Mutations in a nanobody designed against Protein her-1

An aspartate on a helix of Protein her-1, from Spirurina, marked the site examined here. It lay between a hydrophobic helical patch and a loop rich in acidic and polar residues. The binder was a 113-residue nanobody (VHH). All structures and outcomes below were predicted by computer, and none was measured in an experiment.

Target sequence: MHRVAFVGSLILIALPLTFTKPPQYAVEKCCGTKHADCCMESIRFSRPLHCDTMELRSKITIIDCIQSEMYGFAQLSALNFTDVTCCDVFADNDNDAESECENVCVAVMQMAGLRNDRKLRKIKTCMKRNPLYRCFLRCVQWNHESSAAFVFEEHCSWRNKMLPGKLYLGDELRV

Starting nanobody: QVQLQESGGGLVQPGGSLRLSCAASGTTEGIKKQGWYRQAPGKERELVASIGGFDFPSYAESVEGRFTISRDNVKNTLYLQMNSLKPEDTAMYYCRDRRYNSWGQGTQVTVSS

Computed backbone of the complex, before any changes:
């Protein structure tokens, strides 16, 4: 298991190191042989995870497994894949009429190789001034702390600012 | 704009079942967040169930395990399967699309002996 077979030419050290741990181990552990190539593509090219025959339950498990194995367990405390339901805050025709932020949110949440704290930055900056970002964070916090349904009308009022900032991580999370 | 039409309400005995439907018409672009709300006489309208991206459902605590929300994206129809109905489920049930802030006309559900 711990032996890595060399295949053809080695790509030398010219590439910047952007990962905490090698992705090969995470792919083997989290994806198995069936999805290994698809998972590796998602990681290497920062693409949404779209594997043939992959069920949603498997996608949830695989994405969170890869985050933990590559970047550490703290990434799951800040954000996990089921928080993709919080992208629904962008279903707001007044503030996101072209569905730009909703689409960015859904896409980046499916990127197994993008650190979860980096996902937060991409969601925050999906438009120049993102008035719904605080609502997204409040939804994430709610989902981690409560089993009750998040009610956007109550919890995302523009007049009711953020929850007390104890659980907000923002885009400055450092790993 | 989006137009919503509920159906499937009625009178049912305690322990019975009903299935509500909500047909959506008009533009379908951006219709992603739909939900069911209810309003009992003298009470405020409350969220019952919602469905969002990847069809992940959410439920009010009072209906968890008894109600099931689902969506047919081809027909643009939202469903609420209500099982093990109780007298306290008696209310006018409304379908909503949050992106357009559109509401249906409502369908009455009455749970009584």
């Amino acid at each position: 298991m711990h032996r890595v077979a060399f295949v053809g030419s080695l790509i030398l050290i010219a590439l910047p190191l952007t990962f905490t741990k090698p992705p090969q181990y995470a792919v083997e552990k989290c994806c198995g042989t069936k999805h290994a190539d698809c998972c590796m593509e998602s990681i290497r090219f920062s693409r949404p995870l779209h594997c043939d025959t992959m069920e949603l339950r498997s996608k949830i498990t695989i994405i969170d497994c890869i985050q933990s194995e590559m970047y550490g367990f703290a990434q799951l405390s800040a954000l996990n894949f089921t928080d993709v339901t919080c992208c629904d805050v962008f279903a707001d025709n007044d503030n996101d009429a072209e569905s730009e932020c909703e689409n960015v949110c859904v896409a980046v949440m499916q990127m197994a190789g993008l650190r979860n704290d980096r996902k937060l930055r991409k969601i925050k900056t999906c438009m120049k001034r993102n008035p719904l970002y605080r609502c997204f964070l409040r939804c994430v916090q709610w989902n981690h702390e409560s089993s009750a349904a998040f009610v956007f009308e109550e919890h995302c009022s523009w007049r009711n600012k953020m929850l007390p900032g104890k659980l907000y991580l923002g885009d400055e999370l450092r790993v | 704009q989006v137009q919503l039409q509920e159906s499937g309400g009625g009178l049912v005995q305690p322990g019975g079942s009903l299935r509500l439907s909500c047909a959506a018409s008009g533009t379908t672009e951006g219709i992603k967040k739909q939900g069911w709300y209810r309003q009992a006489p003298g009470k405020e309208r409350e969220l019952v169930a919602s469905i969002g991206g990847f069809d992940f459902p959410s439920y009010a605590e009072s209906v968890e395990g008894r109600f099931t929300i689902s969506r047919d994206n081809v027909k643009n129809t939202l469903y609420l399967q209500m099982n093990s109905l109780k007298p306290e489920d008696t209310a006018m049930y409304y379908c909503r699309d949050r992106r357009y802030n559109s509401w249906g006309q409502g369908t009455q559900v009455t749970v009584s002996s």

Residues are numbered sequentially along each chain, without an antibody numbering scheme. The aspartate, target Asp88, initially met the binder's Lys33, Gly53 and Arg98. Binder Phe54 and Phe56 covered the hydrophobic patch, and Arg99 reached into the loop. Each mutant was made from the running best, at first the starting design, and compared with it.

Mutant 1. F54Y added a hydroxyl to a CDR2 ring that packed against target Leu56, Phe81, Val84, Val106 and Gln110. The mutation was predicted to be harmful. The mutant could not be placed reliably on the target, so its contacts were unknown, but a polar tip probably suited this largely nonpolar pocket poorly.

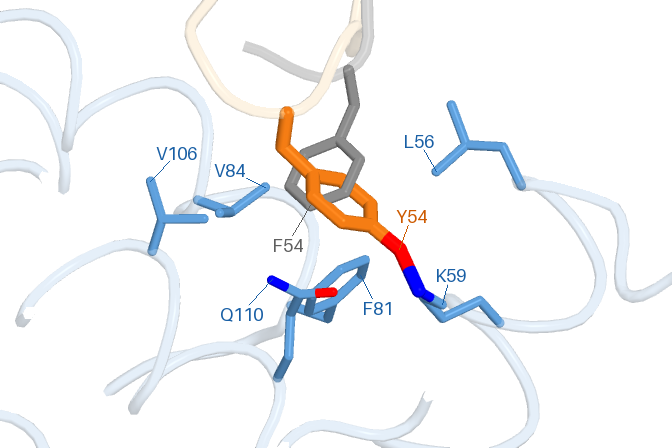
F54Y near target Leu56, Phe81, Val84, Val106 and Gln110, with the old side chain gray, the new one orange and target residues blue. Dashes in these pictures mark polar contacts in a single prediction; the text counts only contacts that most of the models share.

Mutant 2. R99K replaced a CDR3 arginine that formed a salt bridge with target Glu102, hydrogen-bonded to the backbone of Phe90, Asn93 and Asp96, and lay against Ala91 and Asn93. The change was predicted to be harmless but was not adopted. Lysine kept the salt bridge and bonded to target Ser99, which may have offset the lost loop contacts.

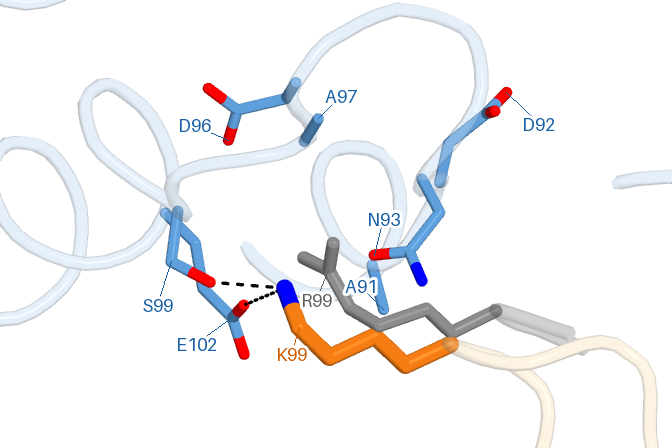
R99K beside target Ala91, Asn93, Asp96, Ser99 and Glu102.

Mutant 3. F54Y was paired with R98L. Binder Phe54 occupied the hydrophobic pocket, while Arg98 in CDR3 bonded to the backbone of target Asp88 and rested on Phe152. The pair scored below the running best and gave no dependable binding geometry. Leucine cannot donate a side-chain hydrogen bond, but F54Y had been unfavorable alone, so the effect of R98L remained unresolved.

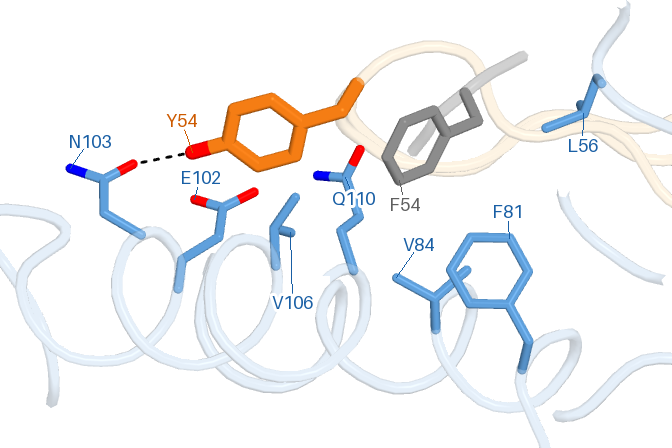
F54Y among target Leu56, Phe81, Val84, Val106 and Gln110.

Mutant 4. Y100T shortened a CDR3 residue that only grazed target Asn93. The predicted effect was neutral, and tyrosine stayed. Threonine made similarly faint contact, although binder Arg99 no longer packed against Asn93. The aromatic ring apparently contributed little.

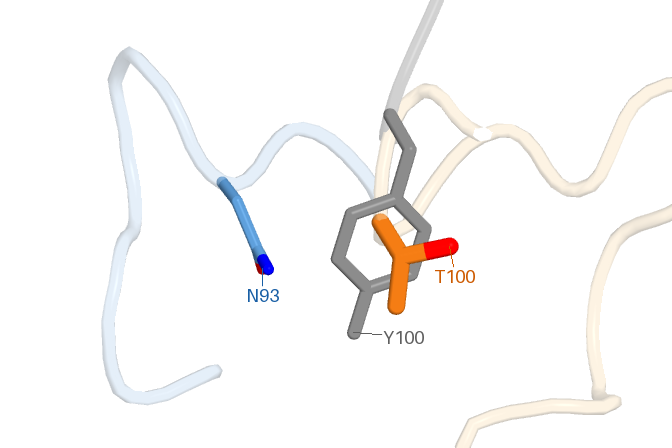
Y100T next to target Asn93.

Mutant 5. G53H introduced a side chain in CDR2, where glycine had offered a backbone hydrogen bond to target Asp88. The mutant was predicted to bind far better and became the running best. His53 hydrogen-bonded to target Asp88 and Glu102 and packed against Glu102 and Val106, while binder Phe56 gained contact with target Thr82. The imidazole probably filled vacant space with a ring suited to both acidic and nonpolar neighbors.

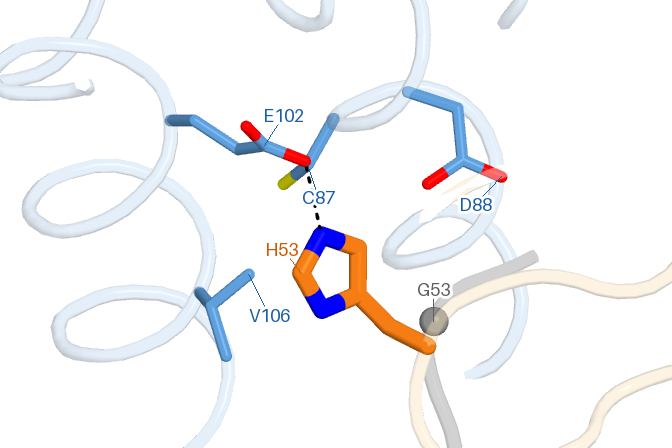
G53H with target Cys87, Asp88, Glu102 and Val106.

Mutant 6. F54Y was now made alongside His53, with the original phenylalanine occupying the same pocket as before. It scored below the running best. This time the contacts could be read: tyrosine retained target Leu56, Phe81, Val84 and Gln110 and formed a hydrogen bond to Gln110, but lost Val106. The new bond seemingly did not repay the poorer packing and the cost of partly burying a hydroxyl.

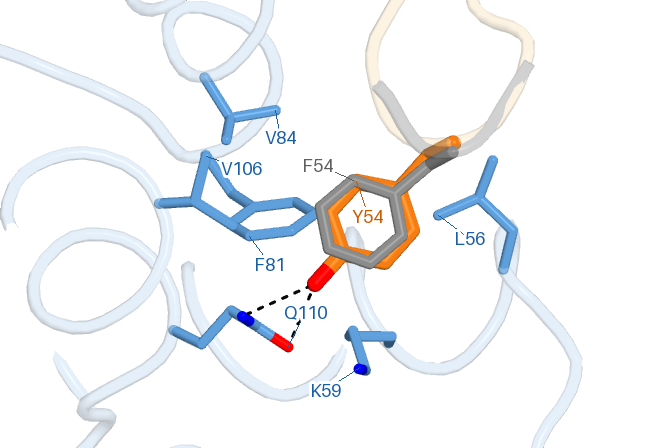
F54Y surrounded by target Leu56, Phe81, Val84, Val106 and Gln110.

Mutant 7. F54A and R96S removed the binder's ring from the hydrophobic pocket and its CDR3 salt bridge to target Glu153. The predicted effect was strongly negative, and no credible arrangement of the complex emerged. Either an emptied pocket or a lost charge pair could have been responsible, and their shares could not be separated.

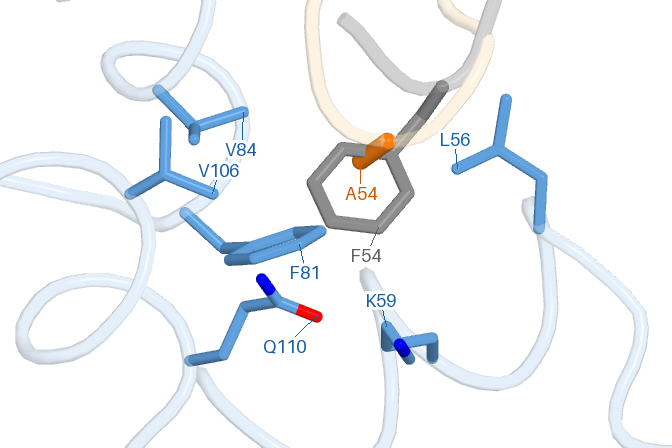
F54A facing target Leu56, Phe81, Val84, Val106 and Gln110.

Mutant 8. R98G deleted a side chain that bonded to the backbone of target Asp88 and Ala91 and lay on Phe152. The mutant was predicted to bind worse. Glycine merely brushed target Ala91 and Asp92. Binder His53 also lost its bond to Asp88, and Arg99 lost its packing on Ala91 and a backbone bond to Asn93. Arg98 thus seemed to support its neighbors, although glycine may also have loosened CDR3.

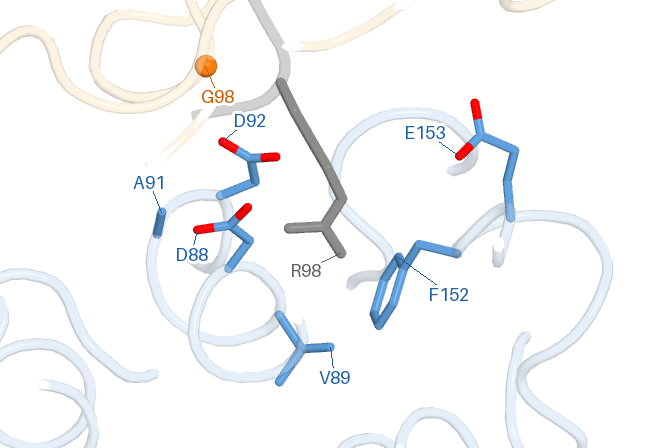
R98G near target Asp88, Ala91, Asp92 and Phe152.

Mutant 9. K32A trimmed a CDR1 lysine at the fringe of target Glu102 and Asn103. It scored level with the running best and was not retained. Alanine remained in marginal contact with Glu102. The lysine had formed no salt bridge with that nearby acid, which probably made it dispensable.

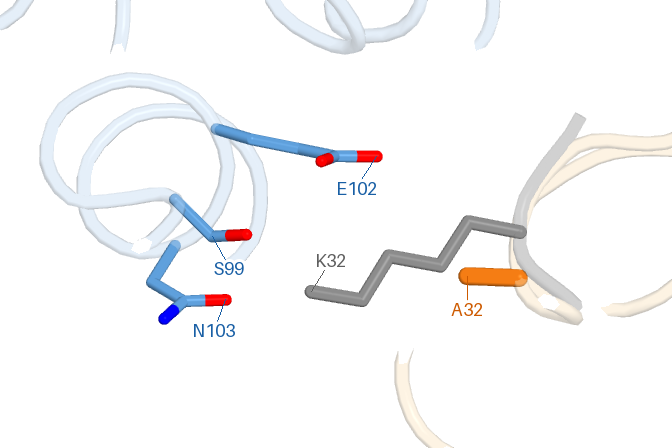
K32A near target Ser99, Glu102 and Asn103.

Mutant 10. I31S in CDR1 was combined with Y100T. Binder Ile31 had no persistent target contact, and Tyr100 only skimmed target Asn93. Together they were predicted to be helpful, and both entered the running best. Neither new residue added a contact. Instead, binder Arg98 gained packing on target Ala91, and Arg99 formed backbone-to-backbone bonds with Ala91 and Asn93 in place of an earlier bond to Asn93. The His53 bond to target Asp88 and the Phe56 contact with target Thr82 were lost. The binder's loops may have settled differently. Y100T had been neutral in an earlier background, but I31S was never tested alone, so neither could be credited.

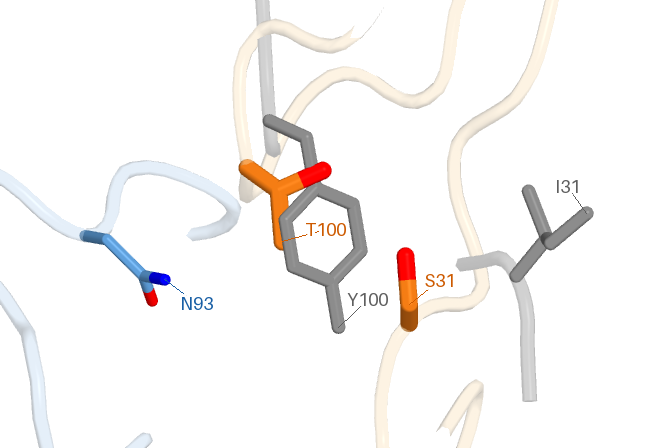
Y100T and I31S, with target Asn93.

Mutant 11. Y59F removed the hydroxyl from a CDR2 residue that scarcely reached target Ala149. The mutation was predicted to be harmless and was not kept. Phenylalanine touched Ala149 just as lightly, suggesting that the hydroxyl had no role at the interface.

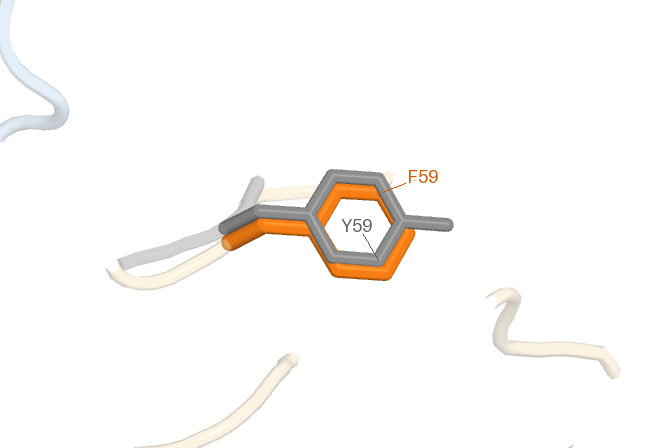
Y59F, with no target residue close enough to be drawn.

Mutant 12. E29T removed a negative charge from a CDR1 position with no lasting target contact. The predicted effect was negligible, and glutamate stayed. Threonine was likewise out of contact. Binder Arg98 exchanged packing on target Ala91 for Val89 and bonded to the Ala91 backbone, while Arg99 lost its backbone bond to Ala91. These shifts apparently balanced out.

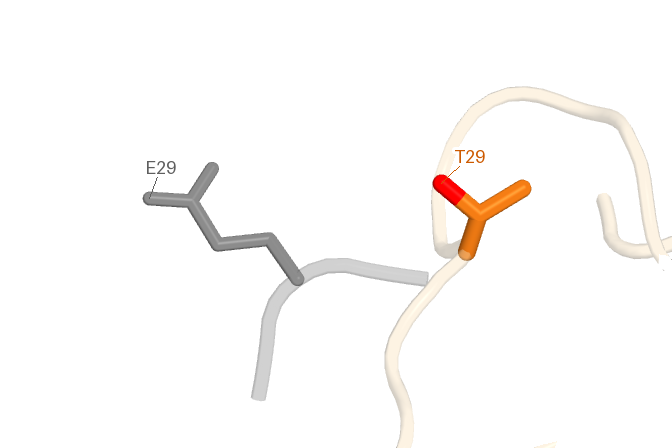
E29T, with the old binder laid onto the new pose and no target residue near enough to show.

Mutant 13. K33V replaced a CDR1 lysine that formed a salt bridge with target Asp88 and packed against Asp88 and Phe152. The mutant scored above the running best and succeeded it. Valine gave up the salt bridge and packed against Asp88 and Ala91. A compact side chain may have fitted this space more snugly, without the cost of immobilizing a lysine and stripping water from its charge.

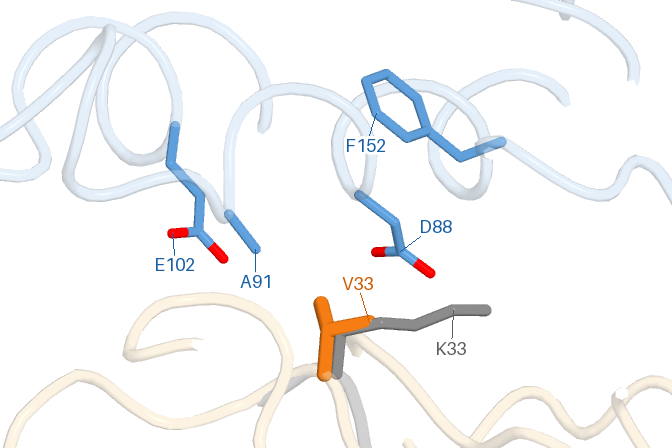
K33V with target Asp88, Ala91, Glu102 and Phe152.

Mutant 14. T100S removed a methyl group from a binder residue in slight contact with target Asn93. Predicted binding was essentially unchanged, so threonine remained. Serine was equally peripheral, although binder Arg99 gained a backbone hydrogen bond to Asn93. Position 100 again seemed tolerant of substitution.

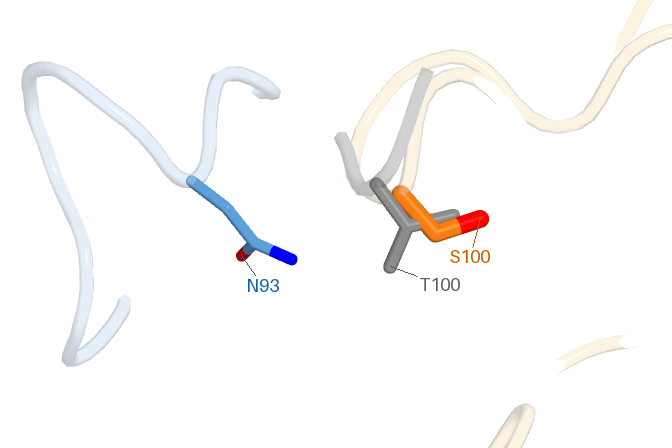
T100S beside target Asn93.

Mutant 15. S58T added a methyl group to a CDR2 residue that hardly touched target Ala149. It scored on a par with the running best and was set aside. Threonine did pack against Ala149, but this small contact at the rim was presumably too minor to matter.

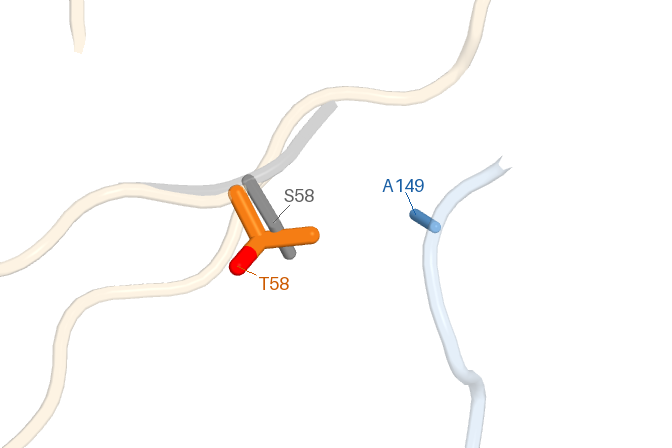
S58T next to target Ala149.

Mutant 16. R99K was repeated in the newer background. Binder Arg99 now formed salt bridges with target Asp96 and Glu102, hydrogen-bonded to Phe90, Ala91, Asn93, Asp96 and Ser99, and packed along the loop. The mutation was predicted to be harmless, and arginine was retained. Lysine kept the packing on Ala91 and Asn93, the backbone bond to Asn93 and a bond to Ser99, but neither salt bridge. The contacts did not explain why so much could be lost without penalty.

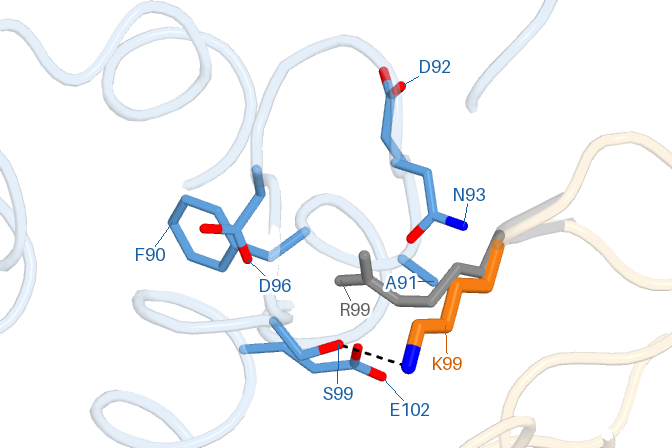
R99K along target Phe90, Ala91, Asn93, Asp96, Ser99 and Glu102.

Mutant 17. G30K and V33I enlarged two CDR1 residues. Gly30 lightly touched target Glu102, and Val33 packed against Asp88 and Ala91. The double mutant was predicted to bind worse, and the nanobody shifted on the target. Lys30 packed against target Asn93 and bonded to the Ala97 backbone, whereas Ile33 held no stable contact. Binder His53 gained contacts with target Cys87 and Asp88. Arg99 gained a backbone bond to target Asn93 but lost other bonds to Phe90, Asn93 and Asp96. Either larger side chain might have displaced the binder.

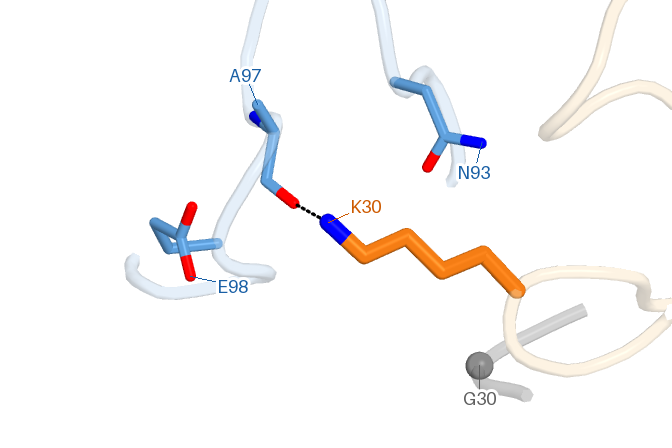
G30K near target Asn93, Ala97 and Glu98, with the old binder laid onto the new pose.

Mutant 18. V33I alone added one carbon to the binder valine lying against target Asp88 and Ala91. The predicted effect was negative. The nanobody again shifted and Ile33 lost steady contact. Binder His53 regained its bond to Asp88, but Arg98 no longer packed against Ala91. Isoleucine was probably too bulky for a space that valine fitted and a flexible lysine could bend around. V33I could therefore account for the preceding result, leaving the effect of G30K uncertain.

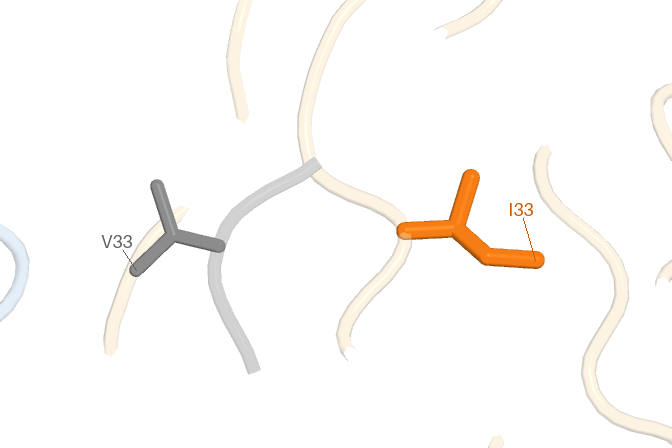
V33I, with the old binder laid onto the new pose and no target residue close enough to be drawn.

The best design overall was mutant 13, carrying I31S, K33V, G53H and Y100T. It was predicted to bind far better than the starting nanobody, and its interface was modelled with confidence.

Final nanobody: QVQLQESGGGLVQPGGSLRLSCAASGTTEGSKVQGWYRQAPGKERELVASIGHFDFPSYAESVEGRFTISRDNVKNTLYLQMNSLKPEDTAMYYCRDRRTNSWGQGTQVTVSS

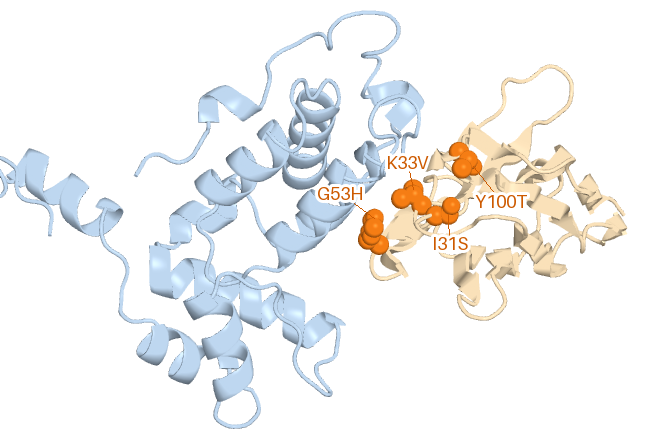
The whole final complex, with the target pale blue, the binder pale orange and side chains that differ from the start as orange spheres.

On the hydrophobic patch, the predictions favored phenylalanine at binder position 54, in the pocket formed by target Leu56, Phe81, Val84, Val106 and Gln110. Binder Phe56, never varied, covered the adjoining Leu56, Ile60, Val84 and Thr85. Histidine at position 53 gave the largest predicted gain, combining a hydrogen bond to target Glu102 with packing on Val106. Position 33 was best served by a compact valine against target Asp88 and Ala91, even at the expense of a salt bridge.

In CDR3, the predictions favored arginine at position 98, bonding to the target backbone and resting on Phe152, and accepted either arginine or lysine at position 99, along the acidic loop. Binder Arg96 and framework Tyr37 engaged target Glu153, and framework Leu47 packed against Val151, although none of these three was tested alone. Ser31 and Thr100 were favored as a pair, while single changes at binder positions 29, 32, 58, 59 and 100 made little difference. The predictions argued against a hydroxyl on the ring at 54, isoleucine at 33, glycine at 98, and removal of the Phe54 ring together with the Arg96 charge.